Student: The target is a DUF1349 domain-containing protein from Bacillota: MFKRRLGADFFNDPAGNHIKKSAPFLYTTVSESFELIAQVDVEMITQYDSGCLMLMEDELNWAKLCFEYDGEVPTIVSVVTRDGWSDDCNSVEVVVSKPYLKISKVKNCVSFFYSEDGETWKLIRYFGMKTSEKCKAGIVAQSPIGSGNTVHFTDVVLANPDVKTRF

The starting minibinder is: MPRIRLSVDIKQSRDPDDPDLVEFHAEISDDDKIKIVADDGEEIVVAKPGTLILRNGGHIIIIRFIVE

All structures and effects on binding here are computed, not measured. What does the binder edit set E23I/F24N/H25R do?

Tutor: It is predicted to weaken binding, and the variant cannot be placed reliably. In the starting binder's second strand, E23 forms a salt bridge with target K136, F24 pairs its backbone with target F25 and Y27, and H25 rests against target Y27. Losing the salt bridge may contribute.

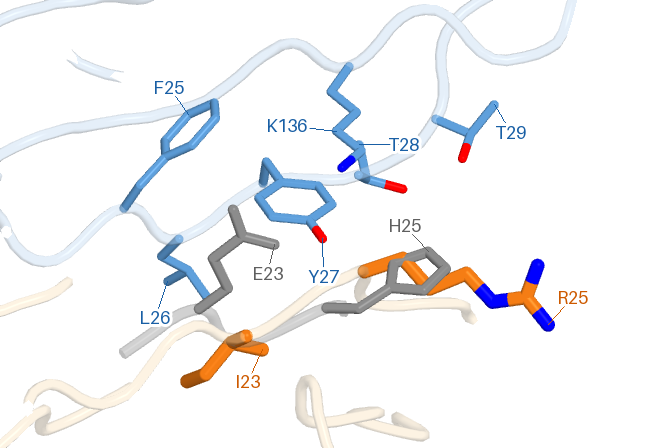
H25R and E23I near target Y27 and K136, with old side chains gray, new ones orange and target residues blue. These views use one predicted model apiece and draw its polar contacts as dashes; some don't hold up in repeat predictions, and the text doesn't count them.

Student: What about Q12A/D17G?

Tutor: This is expected to enhance affinity greatly and becomes the best design so far. In the binder's first strand, A12 gives up glutamine's side-chain hydrogen bonds to target A141 and N149, but still touches target P24 and A141 and keeps its backbone pairing. A small side chain may fit more easily here. Binder loop position 17 makes no lasting contact either way, though glycine could help the loop bend.

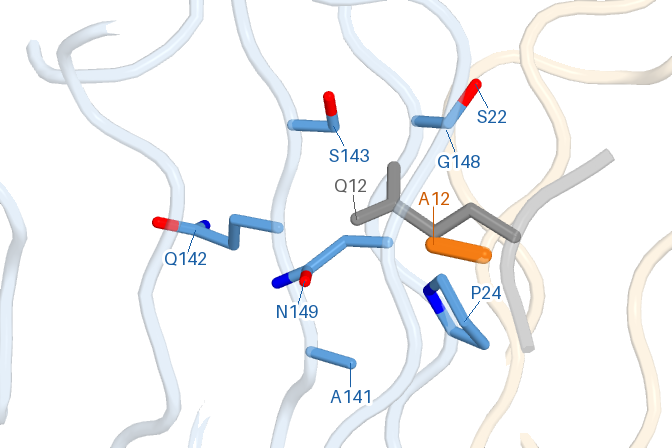
Q12A beside target P24, A141 and N149.

Student: And I4K/R5I/E23D?

Tutor: That round is predicted to be very damaging, with no trustworthy bound structure. Binder I4 and R5 have little target contact beforehand, whereas E23 reaches target K136 and lies against target F25 and Y27. Aspartate keeps the charge but may be too short.

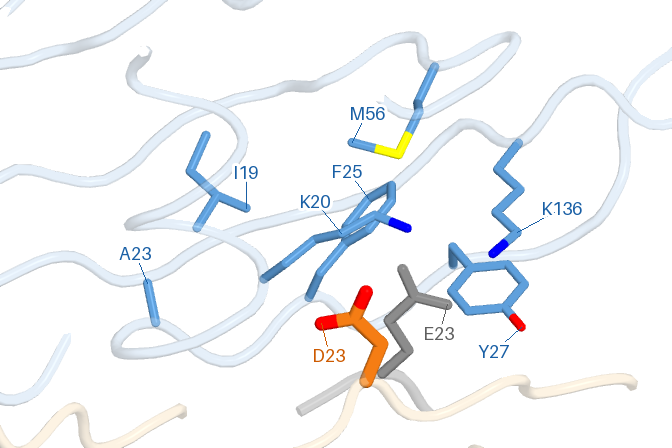
E23D near target F25, Y27 and K136.

Student: How does V22I/I28R fare?

Tutor: It is predicted to bind more weakly. Binder I22 adds contact with target P24, but binder D20 loses its backbone bond to target A23, so the extra bulk may displace the neighbouring loop. Binder position 28 makes no steady contact before or after.

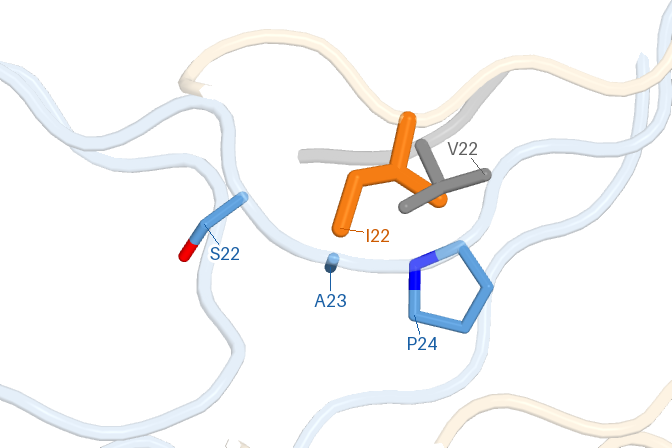
V22I beside target S22, A23 and P24.

Student: What comes of S7H/S29I?

Tutor: The pair is predicted to be advantageous and is kept. Binder S7 only grazes target F153 and T154, while histidine's ring lies against T154, plausibly covering more surface. Binder position 29 has no lasting contact in either form, though an indirect contribution remains possible.

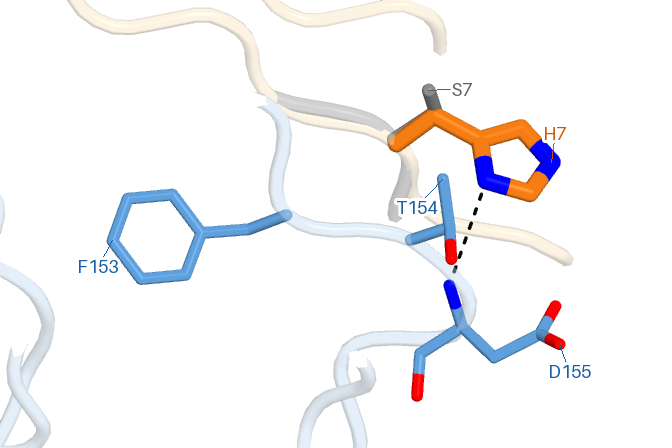
S7H near target F153, T154 and D155.

Student: And L21F/H25K?

Tutor: These edits are predicted to be tolerated, with essentially no change, and are not kept. Binder position 21 trades contact with target K21 for target F10, A23 and F25. Binder K25 still touches target Y27 but lacks histidine's hydrogen bond to it. Gains and losses may cancel.

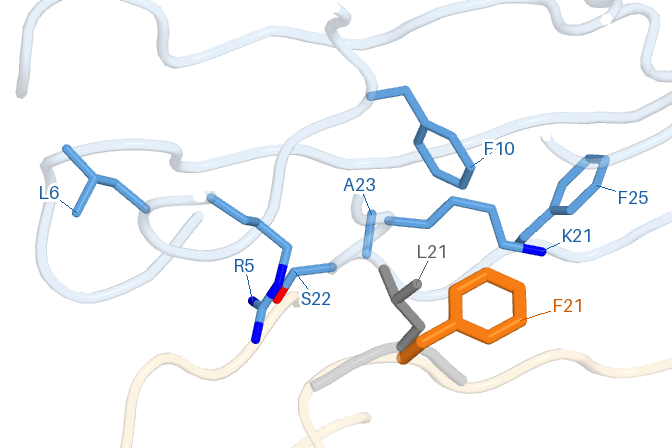
L21F among target F10, K21, A23 and F25.

Student: What does I10S/A12G/F24Y do?

Tutor: It is expected to reduce affinity sharply, and no dependable complex emerges. Binder I10 normally sits among target P24, I139, A141 and F153, a nonpolar patch that serine would cover poorly. Glycine also removes binder A12's methyl group, and tyrosine adds a hydroxyl to the ring that meets target L26. Any of these could contribute.

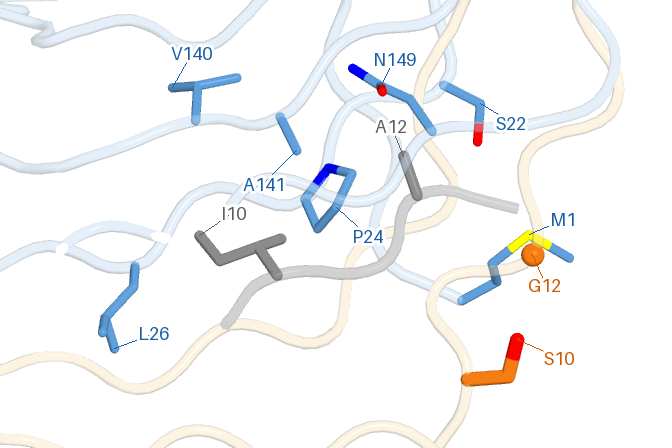
I10S and A12G near target P24, A141 and N149, with the variant laid onto the earlier design's pose.

Student: How about L6Y/L21A?

Tutor: This variant is predicted to bind far more weakly. Binder Y6 presses against target V156 and retains the backbone bond there, but loses the one to target D155. Binder A21 hardly reaches target K21, which leucine contacts. Disturbed strand pairing and reduced packing are both plausible causes.

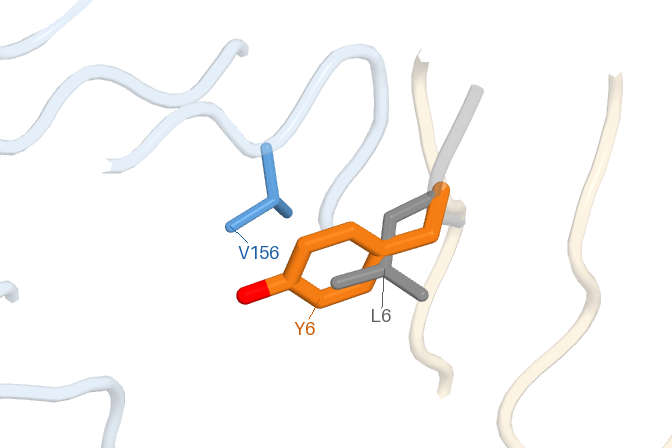
L6Y beside target V156.

Student: What happens with R14P/D15S/L21F?

Tutor: It is predicted to strengthen binding, and all three edits carry forward. Binder position 14 shifts from target S147 to K21, binder S15 brushes target S22, and binder D18 gains a hydrogen bond to that serine. Binder F21 now meets target A23, F25, M54 and M56. Since L21F brings no net gain alongside H25K, the altered loop may help seat its ring against the methionines.

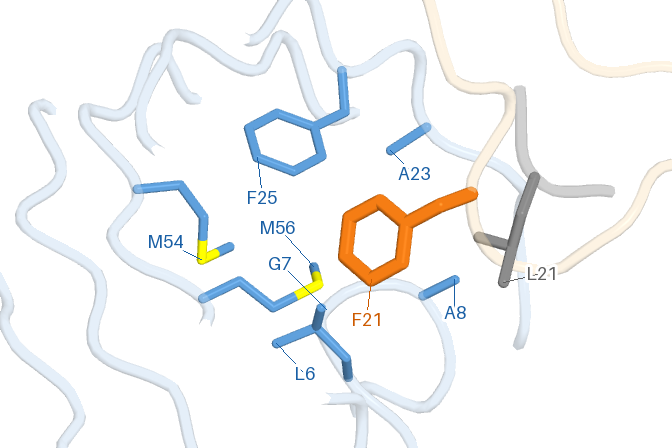
L21F among target A23, F25, M54 and M56.

Student: And I10Y/S15E/E27Q?

Tutor: That is predicted to be severely damaging. Binder Y10 keeps its backbone pairing but loses target I139 and F153, suggesting that tyrosine fits the patch poorly. Binder Q27 lacks glutamate's hydrogen bonds to target T28 and T29, and binder E15 loses serine's faint contact with target S22.

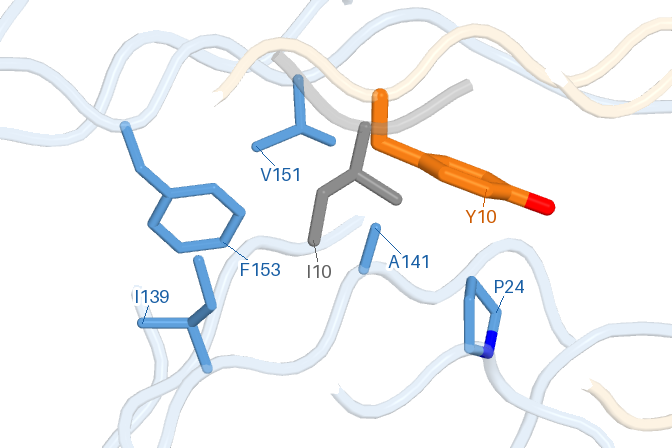
I10Y near target P24, I139, A141 and F153.

Student: What is the effect of H25K/A26L/H59N?

Tutor: The combination is expected to enhance affinity and becomes the best design so far. Binder L26 keeps alanine's backbone bonds and adds nonpolar contact with the target's own L26. Binder K25 and N59 still touch target Y27 and P24, respectively, but lose the histidines' hydrogen bonds to target Y27 and S22. The leucine packing is a plausible source of the gain, though no variant isolates it.

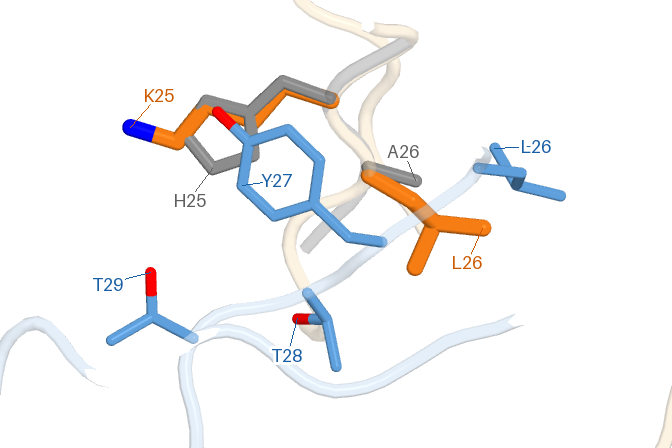
A26L and H25K beside target L26, Y27 and T28.

Student: What about L6Y/F24L?

Tutor: It is predicted to weaken binding greatly. Binder L24 preserves the backbone pairing but loses the ring's contacts with target P24 and L26, and the binder's loop loses bonds to target S22 and A23. Binder Y6 again leans on target V156. Because L6Y also appears in an earlier large loss, F24L cannot be singled out.

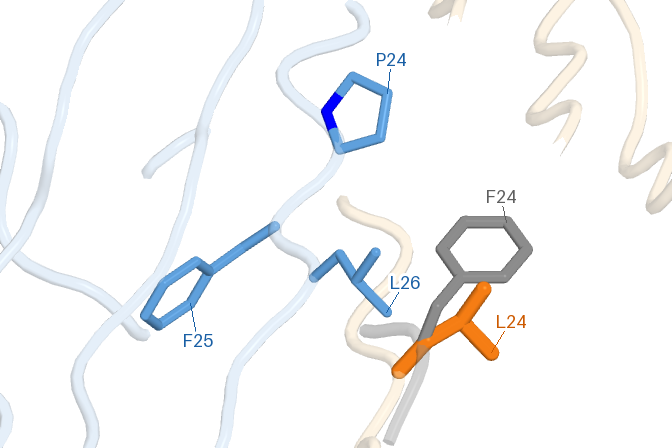
F24L near target P24, F25 and L26.

Student: And V22A/K25Y?

Tutor: This is expected to reduce affinity. Binder A22 keeps its backbone bond to target F25 but loses the one to target A23, while binder F21 loses target M54. Binder Y25 touches target T28 as well as Y27. Valine favors strands more than alanine does, so it may hold this segment in place better.

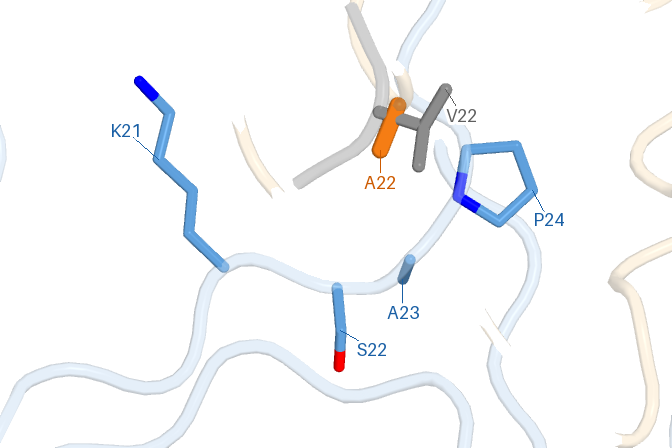
V22A beside target S22, A23 and P24.

Student: How does L6I/H7N/N59Q fare?

Tutor: It is predicted to bind much more weakly. Binder I6 adds packing against target V156, N7 loses packing against target D155 while keeping the hydrogen bond, and Q59 still touches target P24. Binder M1 also loses its bond to target N160. These modest changes do not explain so large a drop.

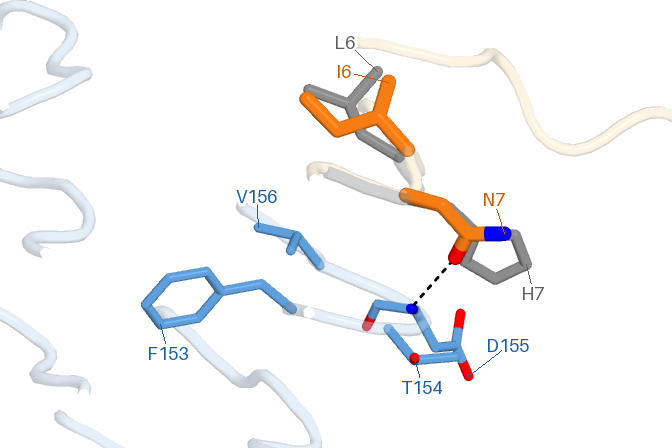
L6I and H7N along target T154, D155 and V156.

Student: What does D9S/P14R/F24P do?

Tutor: It is predicted to be damaging. Proline has no backbone NH to donate, which fits binder position 24 losing its bond to target F25. Binder S9 keeps a hydrogen bond to target H152 but loses the packing, and binder R14 gives up proline's contacts with target K21 and S22.

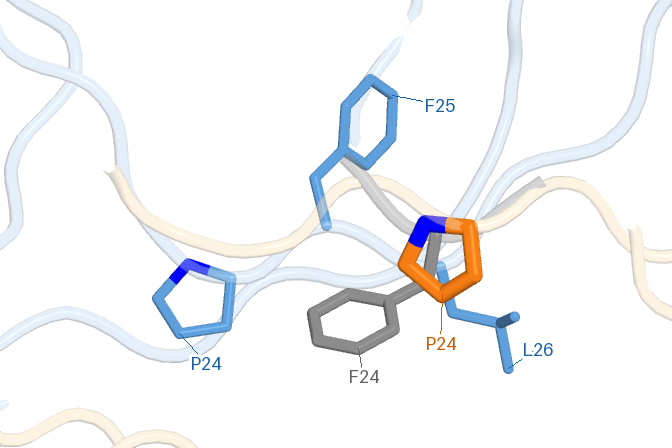
F24P beside target P24, F25 and L26.

Student: And L6G/V8I/I10Q?

Tutor: This is expected to reduce affinity steeply, and the binder is modelled in a different position. Beforehand, binder L6, V8 and I10 pair with target V156, F153 and V151, and V8 and I10 both contact target I139. None of the replacements holds a steady contact. Flexible glycine and polar glutamine may undermine the strand's fit.

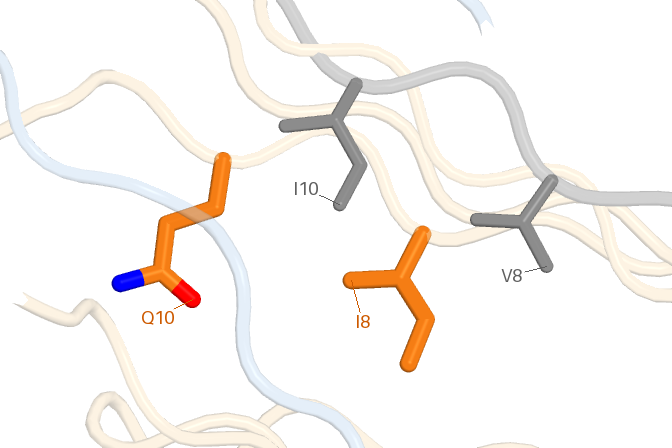
I10Q and V8I, with the old binder laid onto the new pose and no target residue close enough to draw.

Student: What comes of D9Y/A12H/D20W?

Tutor: The round is predicted to weaken binding. Binder Y9 loses the hydrogen bond to target H152 while adding contact with target T150, and W20 keeps its backbone bond to target A23. Binder H12 gains a hydrogen bond to target N149 but leaves target A141, and binder I10 loses target I139. Like glutamine, histidine may be too bulky here.

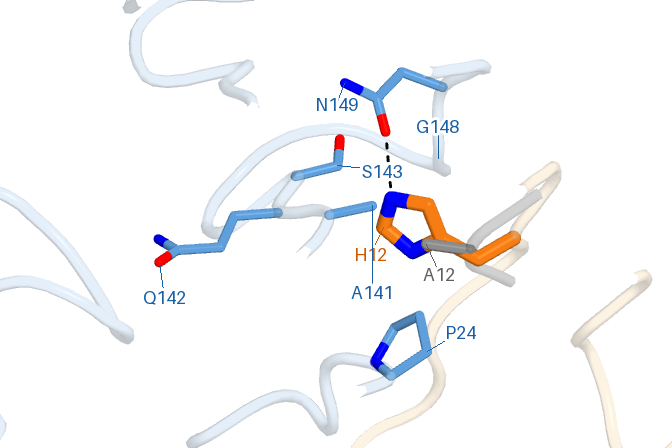
A12H near target A141, Q142, S143 and N149.

Student: How about M1Q/H7S/N59S?

Tutor: It is predicted to be highly damaging. Binder Q1 gains a hydrogen bond to target S31 but loses methionine's packing against target F34 and A159 and the backbone bond to target N160. Binder S7 and S59 only skim target T154 and P24, respectively. Thinner packing at all three sites may explain the loss.

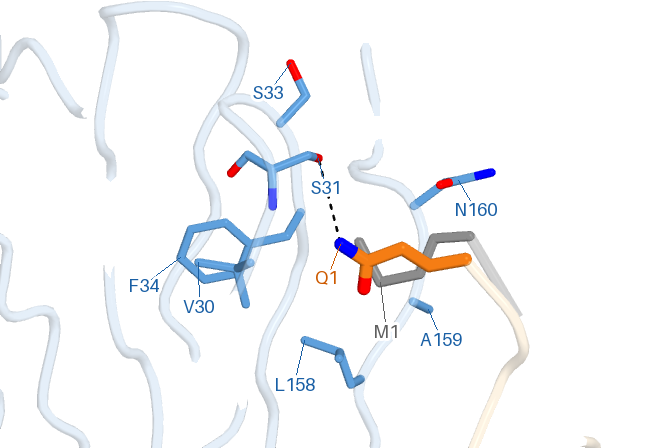
M1Q near target S31, F34, L158 and A159.

Student: Which design is best overall, and what does this target want?

Tutor: The best carries Q12A/D17G, S7H/S29I, R14P/D15S/L21F and H25K/A26L/H59N, and is predicted to bind far more tightly than the start, with a confidently modelled interface: MPRIRLHVDIKASPSPGDPDFVEFKLEIIDDDKIKIVADDGEEIVVAKPGTLILRNGGNIIIIRFIVE

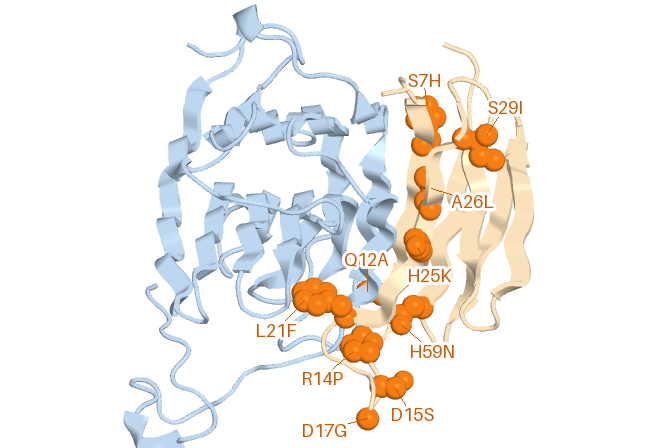
The whole final complex, with the target pale blue, the binder pale orange and side chains that differ from the start as orange spheres.

The predictions favor two binder strands that pair with the target's backbone, the first along target N149 to L158 and the second along target A23 to Y27. Nonpolar binder V8, I10, F24, L26, I61 and I63 cover the surface formed by target P24, L26, I139, A141 and F153. Binder F21 sets an aromatic ring against target M54 and M56, and binder M1 reaches target F34.

They also favor, on the binder, a small alanine at 12, leucine at 6, valine at 22, histidine at 7 against target T154, and asparagine at 59 against target P24. Binder D9 supplies a hydrogen bond to target H152, and binder E23 a salt bridge to target K136.

Because the edits come in groups, each preference is an inference. With that caution, the predictions argue against polar or aromatic residues at binder position 10, bulk at 12, replacing binder L6, E23 or F24, and trading backbone pairing or nonpolar packing for an extra side-chain hydrogen bond.